The target is a transcriptional repressor from a candidate division WOR-3 bacterium, and the sequence below may be only one domain of it. Transcriptional repressors are proteins that turn down the expression of genes.

Target sequence: MITDLDRIKEMLQKAKIKPTYLRMRLLKYLLEKKNHPTGKMIYQVLKKELPTISLTSIYNNLELFAEKGLVKIILLDPKEIRFDGEKGHHHFFCEKCRKIIDLPIDCSLIKKKKIYGHLIKDWDGYFFGICKDCQND

The binder is a 64-residue miniprotein, and its interface was built by two of its helices, called helix 1 and helix 2 here.

Starting binder: SRRARRRALYLLLRGADVSEHGRDLVDEAAERGEISGRQRREVSRAFDALIKVLRRRAREVAAQ

A model of the two together, with the target as the first chain:
Amino acid sequence: MITDLDRIKEMLQKAKIKPTYLRMRLLKYLLEKKNHPTGKMIYQVLKKELPTISLTSIYNNLELFAEKGLVKIILLDPKEIRFDGEKGHHHFFCEKCRKIIDLPIDCSLIKKKKIYGHLIKDWDGYFFGICKDCQND
Amino acid sequence: SRRARRRALYLLLRGADVSEHGRDLVDEAAERGEISGRQRREVSRAFDALIKVLRRRAREVAAQ
């Protein structure tokens, strides 16, 4: 049976990224937690396993992942940076509680390679409003 | 441009996060007795000033 780390190693290799243990654990965290973490959240979790890592090394690797299309940098909240390991889905930002929620919206335009003659290499959808939990107040 | 503004916002916020982490490391070193309380306060003030500037600029960029 292929382990989670074996699959993650293959993803990194396909993206032309050398699959160091730090990089594999970083990508694994993003794909499994789905909690739109900050760099500091990731650092706090991974330093327990890898005590010599730095926040700067976390940011450098996340930027490499974003450059290669493995993660998205989320700047919906202008106070902080968040990251998402899954591509091609929609995000909802609650203006009241500031949570980021993944929306499973199927849009026919995202299935096209070109839109109005423009080559679409990647995209993401963003929504802003008041989440259902915050409406109950 | 919108892409340039987005990159500027990212870099300012990353800089603030790294500066806050540096301040936390200084505080931890002082708790272990590795630096004096005076050294901790002087360095922490410098980090606080830098963080304040970076976050203020980030808010300004985001409001454009």

The site on the target mixed several kinds of surface. Its helices contributed K40, Y43, K47, L55, T56, Y59, N60 and E63. Its strands added I73, I74 and F83, and its loops added L75, P78, K79, E80 and I81. A binder therefore met greasy patches, aromatic rings, exposed lysines and a few acids, all close together.

In the starting design, helix 1 of the binder did most of the work. Its R6, Y10, L13, R14, D17, E20 and H21 all touched the target, while helix 2 contributed R55 and A62. Every structure and every verdict described here came from computation; nothing was measured in a laboratory. Each trial changed the best design so far, and a variant replaced that design only if it was predicted to be better.

Trial 1 made the mutation R to A at position 3 of the binder, near the start of helix 1. R3 had no lasting contact with the target. The thing to know about this mutation is that it was predicted to leave the interaction with the target alone, so R3 stayed. A3 touched nothing on the target either. Binder L13 picked up a contact with target P78, but that brought no predicted gain. Removing a charge that met no partner probably cost little.

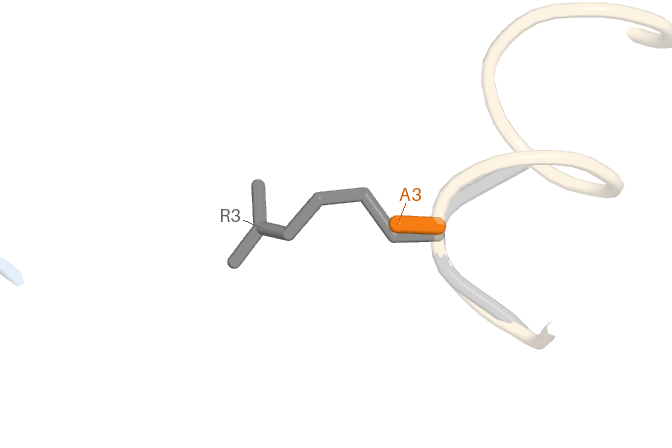
R to A at position 3 of the binder, with the old side chain in gray and the new one in orange; no target residue, which would be blue, is close enough to be drawn. Each close-up shows one of several predicted models, with close polar atoms joined by dashes; the description keeps to bonds found in a majority of the models.

Trial 2 made the mutation D to E at position 17, in helix 1. D17 packed against target K40 and Y59, formed a salt bridge with K40 and hydrogen-bonded to Y59. By the model's reckoning, the E17 variant was about as good a binder as the best design so far, and D17 was kept. E17 held on to the hydrogen bond with Y59 and added one to the backbone of target I81, but its salt bridge with K40 was gone, as was the one from binder E20. The longer acid seems to have exchanged some contacts for others, with no clear net effect.

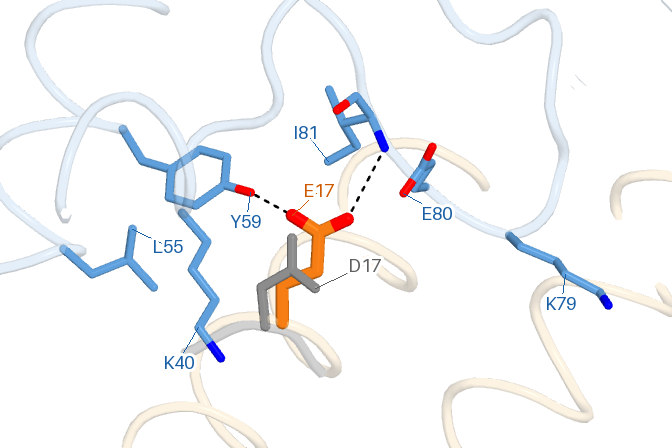
D to E at position 17 of the binder, shown with target residues K40, L55, Y59, K79, E80 and I81.

Trial 3 combined three mutations: H to N at position 21 in helix 1, and F to Y at position 47 and K to A at position 52, both in helix 2. H21 packed against target Y43 and L55, while F47 and K52 had no lasting target contact. Predicted affinity after this trio stood above that of the best design so far, so all three mutations were carried forward. N21 still packed against Y43 and L55, Y47 and A52 still touched nothing on the target, and binder V18 gained a contact with L55. That extra greasy contact may have helped, but the three mutations came together and the contacts do not show which of them mattered.

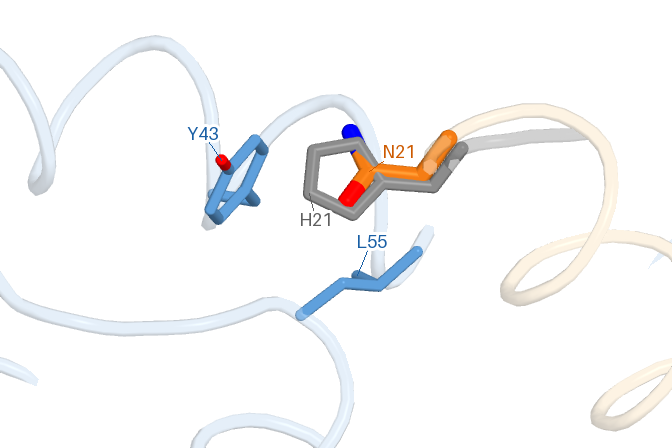
H to N at position 21 of the binder, beside target residues Y43 and L55.

Trial 4 made three mutations along helix 1: R to K at position 6, Y to L at position 10 and L to K at position 13. R6 hydrogen-bonded to the backbone of target I73 and packed against L75. Y10 hydrogen-bonded to E63 and packed against E63, I73 and I81. L13 packed against K79, E80 and I81. Note on this trio: predicted binding went down, and by a wide margin, so none of it was kept. The model did not settle on a reliable placement, so the new contacts cannot be read. One plausible problem is that K13 would have put a positive charge near target K79, but the trial cannot separate that from the loss of the tyrosine or the arginine.

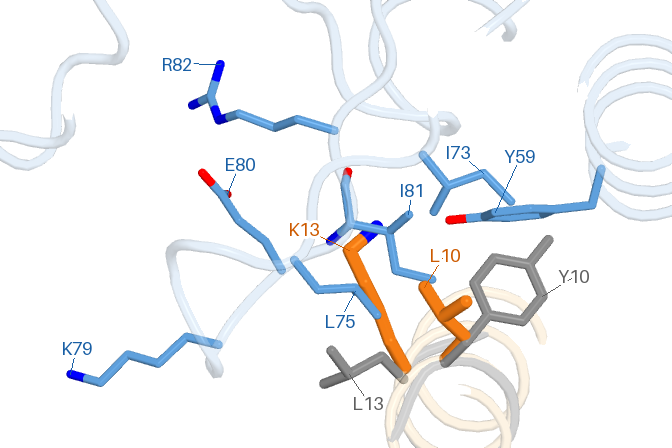
Y to L at position 10 and L to K at position 13 of the binder, laid onto the earlier design's pose, with target residues Y59, I73, L75, K79, E80, I81 and R82.

Trial 5 made the mutation R to D at position 14, in the middle of the helix 1 contact surface. R14 packed against target Y59, hydrogen-bonded to N60 and formed a salt bridge with E63. The D14 variant was scored against the best design so far, and its predicted binding was judged far worse. R14 stayed. Again no trustworthy placement emerged, so there were no new contacts to interpret. The likely reason is charge: an acid in place of the arginine would face the acid E63 and repel it rather than pair with it.

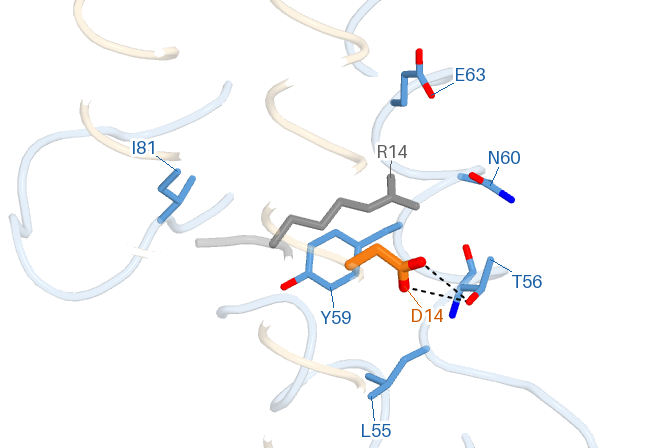
R to D at position 14 of the binder, with target residues L55, T56, Y59, N60, E63 and I81.

Trial 6 made the mutation E to R at position 20, towards the later part of helix 1. E20 formed a salt bridge with target K40. The thing to know about this mutation is that it was predicted to weaken the interaction with the target severely, and E20 was retained. R20 had no lasting contact with the target, and neighbouring D17 lost both its packing and its salt bridge with K40. Binder D24 formed a new salt bridge with K40, and V18 reached Y59, but these did not make up the predicted loss. Like charges probably explain much of it, since R20 and K40 are both positive.

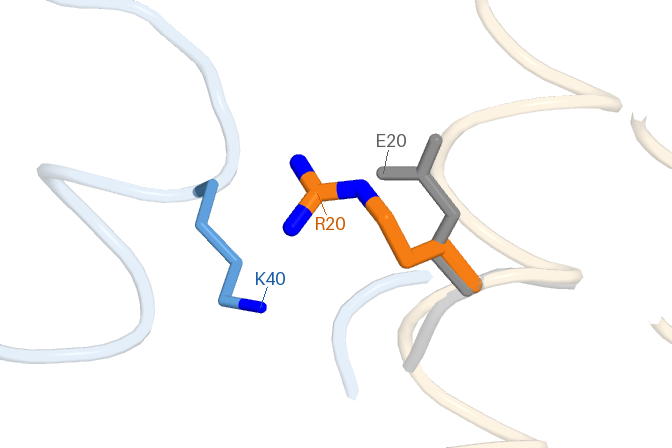
E to R at position 20 of the binder, close to target residue K40.

Trial 7 made the mutation R to D at position 59, in helix 2. R59 had no lasting contact with the target. By the model's reckoning, the D59 variant was a stronger binder than the best design so far, and D59 was carried forward along with N21, Y47 and A52. D59 formed a salt bridge with target K79, and binder L9 came to pack against P78. Replacing a positive side chain with a negative one near a lysine is a natural way to gain attraction, and that is the likely reason here.

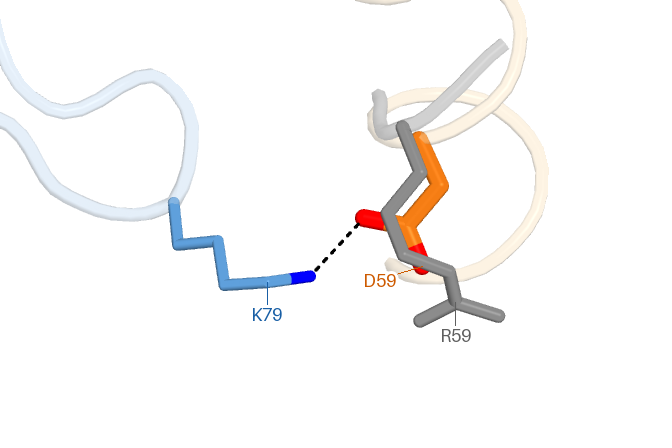
R to D at position 59 of the binder, facing target residue K79.

Trial 8 returned to position 20 with the mutation E to Q. In the best design so far, E20 packed against target K40 and formed a salt bridge with it. Predicted affinity after this mutation stood below that of the best design so far, and E20 stayed. Q20 made no lasting contact with the target, D17 no longer packed against K40, and binder R55 lost its hydrogen bond to the backbone of K79. Glutamine is close to glutamate in size but carries no charge, so the missing attraction to K40 is the likely cause.

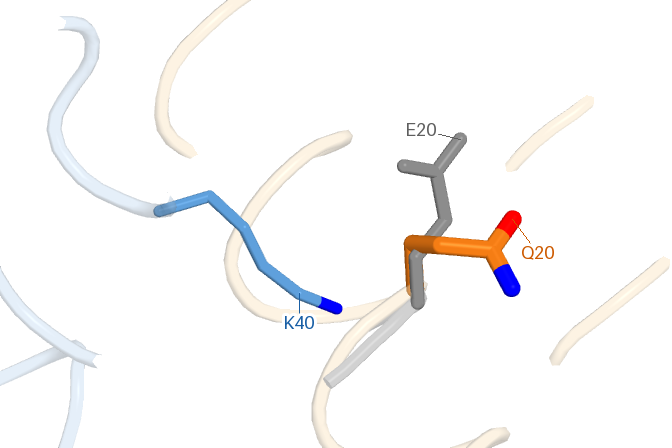
E to Q at position 20 of the binder, beside target residue K40.

Trial 9 made the mutation V to T at position 43, in helix 2. V43 had no lasting contact with the target. Note on this mutation: predicted binding stayed about where it was, and V43 was kept. T43 did not touch the target either. The two side chains are similar in size, and with no partner across the interface, the change in polarity probably had little to act on.

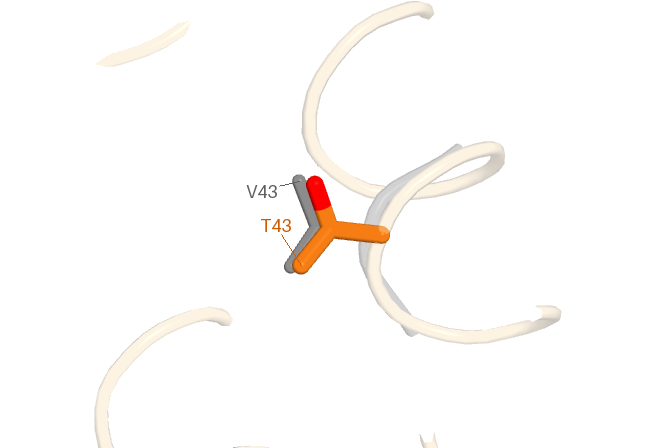
V to T at position 43 of the binder, where no target residue is close enough to be drawn.

Trial 10 made the mutation D to V at position 27, in helix 1. D27 had no lasting contact with the target. The V27 variant was scored against the best design so far, and its predicted binding was judged worse, so D27 remained. V27 made no target contact, but R55, over in helix 2, lost its hydrogen bond to the backbone of target K79. The contacts do not explain how a change at position 27 led to that loss.

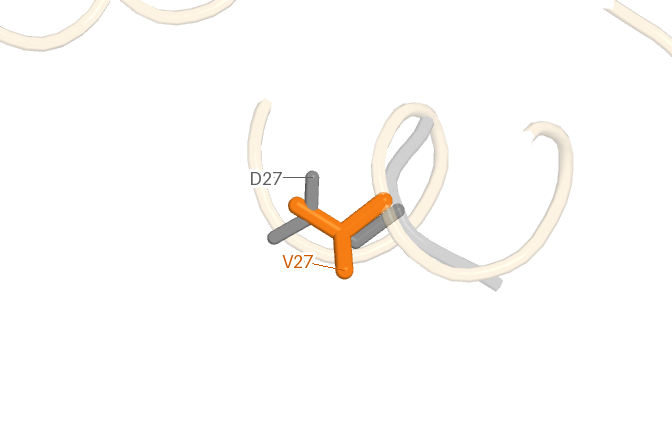
D to V at position 27 of the binder, with no target residue near enough to be drawn.

Trial 11 made the mutation V to I at position 18, in helix 1. V18 packed against target L55. The thing to know about this mutation is that it was predicted to leave the interaction with the target essentially alone, and V18 was kept. I18 still packed against L55 and also reached T56. Isoleucine is only slightly larger and just as greasy, so the extra contact was probably too small a change to matter.

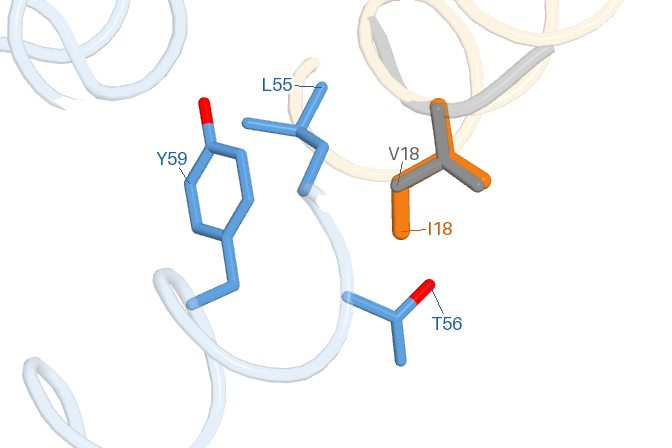
V to I at position 18 of the binder, near target residues L55, T56 and Y59.

Trial 12 combined R to Y at position 14 in helix 1 with D to Y at position 59 and A to K at position 62, both in helix 2. R14 packed against target Y59, hydrogen-bonded to N60 and formed a salt bridge with E63. D59 formed its salt bridge with K79, and A62 packed against P78. By the model's reckoning, this variant was a far weaker binder than the best design so far, and all three mutations were dropped. Y14 kept only the packing against target Y59, while the new binder Y59 packed against P78. K62 still packed against P78 and hydrogen-bonded to the backbone of L75. The likely reason is the loss of two salt bridges at once, though the shares of the three mutations cannot be told apart.

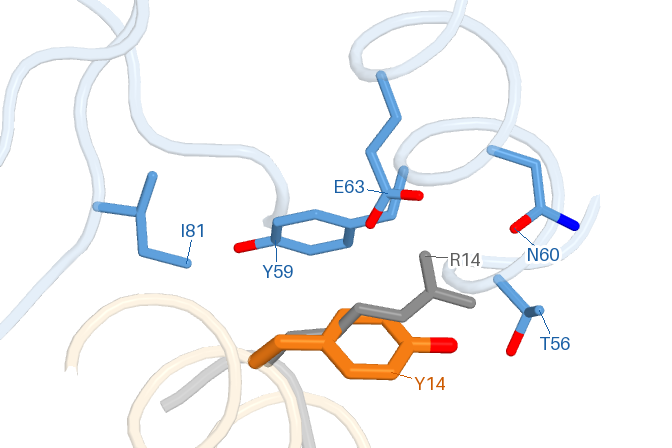
R to Y at position 14 of the binder, with target residues T56, Y59, N60, E63 and I81.

Trial 13 made the mutation R to E at position 6, near the start of helix 1. R6 hydrogen-bonded to the backbone of target I73 and packed against L75. Predicted affinity after this mutation stood below that of the best design so far, and R6 stayed. E6 lost the hydrogen bond and only grazed L75. Glutamate is shorter than arginine, which may be why it held on to so little.

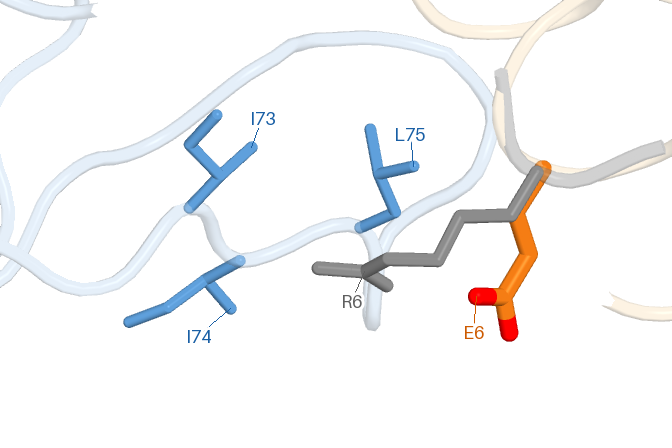
R to E at position 6 of the binder, beside target residues I73, I74 and L75.

Trial 14 returned to position 3 with the mutation R to P. R3 still had no lasting contact with the target. Note on this mutation: predicted binding stayed about level, and R3 was kept. P3 met nothing on the target. As with alanine at this position, there was probably no interaction to lose.

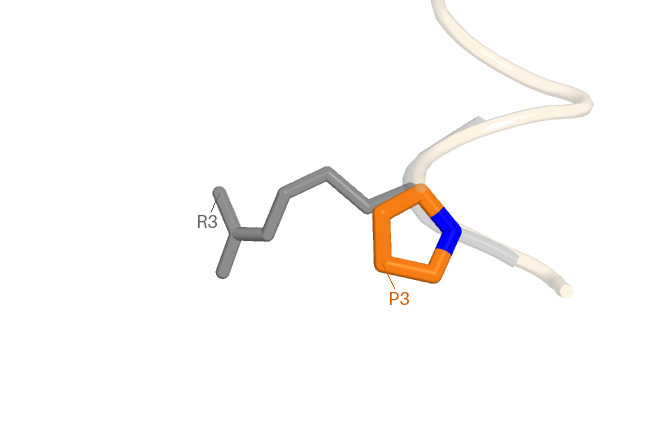
R to P at position 3 of the binder, with no target residue close enough to be drawn.

Trial 15 made the mutation A to R at position 62, in helix 2. A62 packed against target P78. The R62 variant was scored against the best design so far, and its predicted binding was judged worse, so A62 stayed. R62 kept the packing against P78 and added a hydrogen bond to the backbone of L75. Elsewhere, binder L9 lost P78, L13 lost E80 and D59 lost its salt bridge with K79. The bulk of arginine may have disturbed these neighbours, at a cost greater than one new hydrogen bond could repay.

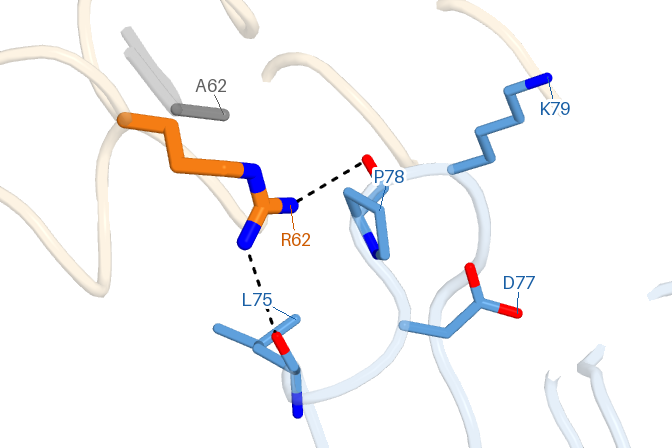
A to R at position 62 of the binder, with target residues L75, D77, P78 and K79.

Trial 16 combined Y to D at position 10 and E to F at position 28, both in helix 1, with A to R at position 62 in helix 2. Y10 hydrogen-bonded to target E63 and packed against E63, I73 and I81. E28 made only marginal contact with K47, and A62 packed against P78. The thing to know about this trio is that it was predicted to weaken the interaction with the target drastically, and none of it was kept. No dependable placement came out, so the new contacts are unknown. D10 would have set an acid near E63 and among greasy side chains, a likely part of the trouble, but the other two mutations may have contributed.

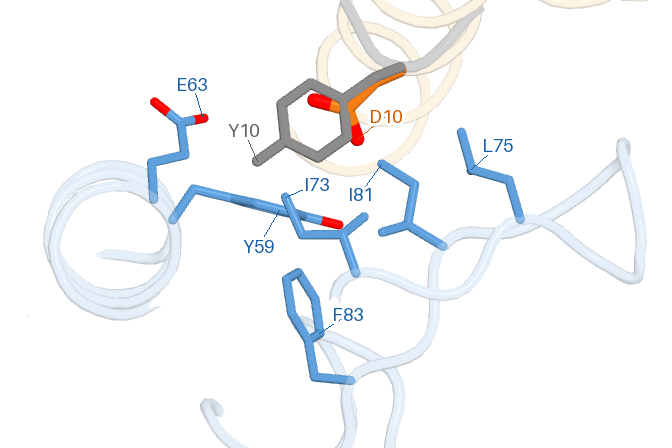
Y to D at position 10 of the binder, laid onto the earlier design's pose, with target residues Y59, E63, I73, L75, I81 and F83.

Trial 17 made three mutations in helix 1: Y to V at position 10, L to R at position 13 and R to K at position 14. Y10 hydrogen-bonded to target E63 and packed against E63, I73 and I81. L13 packed against K79, E80 and I81, and R14 touched Y59, N60 and E63. By the model's reckoning, this variant was a far weaker binder than the best design so far, and the original residues stayed. Its placement was too uncertain to read contacts from. V10 lacks the tyrosine's ring and hydroxyl, and R13 would have brought positive charge near K79; either could have hurt, and the trial does not separate them.

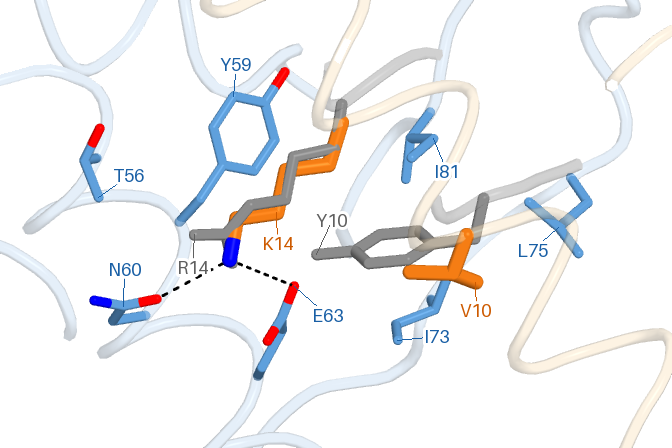
Y to V at position 10 and R to K at position 14 of the binder, with target residues T56, Y59, N60, E63, I73, L75 and I81.

Trial 18 made the mutation V to A at position 18, in helix 1. V18 packed against target L55. Predicted affinity after this mutation stood below that of the best design so far, and V18 was kept. A18 scarcely reached L55, although binder Y10 gained a contact with target Y59. Alanine is smaller than valine, so lost greasy contact is the likely reason.

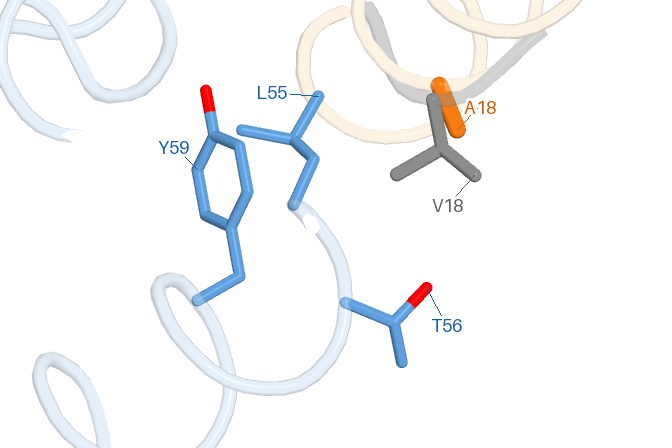
V to A at position 18 of the binder, near target residues L55, T56 and Y59.

Trial 19 made the mutation E to Y at position 20, in helix 1. E20 packed against target K40 and formed a salt bridge with it. Note on this mutation: predicted binding went down, and steeply, so E20 stayed. Y20 had no lasting contact with the target. Tyrosine is large and aromatic but has no negative charge to offer K40, which fits the losses seen with arginine and glutamine at the same position.

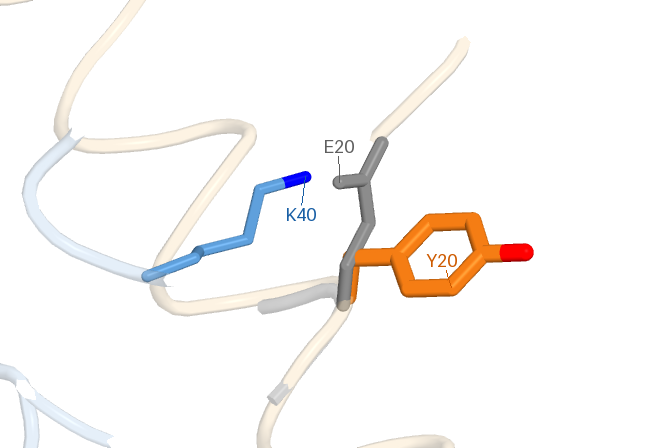
E to Y at position 20 of the binder, beside target residue K40.

The best design overall was the one reached in trial 7. It differed from the start by N21, Y47, A52 and D59, and it was predicted to bind far better than the starting design.

Final binder: SRRARRRALYLLLRGADVSENGRDLVDEAAERGEISGRQRREVSRAYDALIAVLRRRADEVAAQ

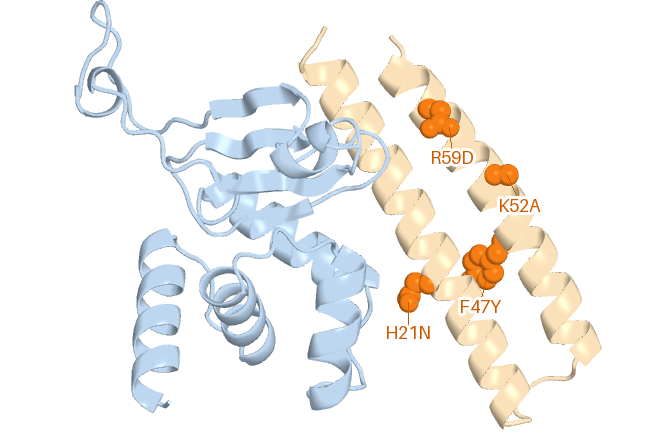
The whole final complex, with the target in pale blue, the binder in pale orange and the side chains that differ from the start as orange spheres.

What did this target want from a binder? The predictions favored charges that matched their partners. Position 20 called for glutamate opposite target K40, since arginine, glutamine and tyrosine each lowered predicted binding when tried alone. Position 17 sat beside the same lysine, but aspartate and glutamate did about equally well there, even though the glutamate variant lost the salt bridges with K40. Contact with that lysine was therefore not the whole story. Position 14 favored arginine, near target Y59, N60 and E63. Aspartate alone was severely damaging there, while tyrosine and lysine were tried only in company. Position 59 favored aspartate, which could pair with K79.

The greasy contacts needed the right size. Position 18 suited valine or isoleucine against L55, while alanine was too small. Position 62 favored a small alanine against P78; arginine alone was worse, and lysine was tested only in a group. Position 6 favored arginine over glutamate, near I73 and L75. Y10 and L13 appeared to anchor the center of helix 1, but every mutation there came with others, so their individual importance remains an inference. The benefit of N21 is likewise tied to Y47 and A52.

The predictions advise against placing positive charge beside K40, negative charge beside E63, or bulk at position 62. Position 3 looked free to vary, as did position 43 for the one change tried. Position 27 was a reminder that a residue without target contacts can still matter. Whether any of these designs binds in reality remains unknown.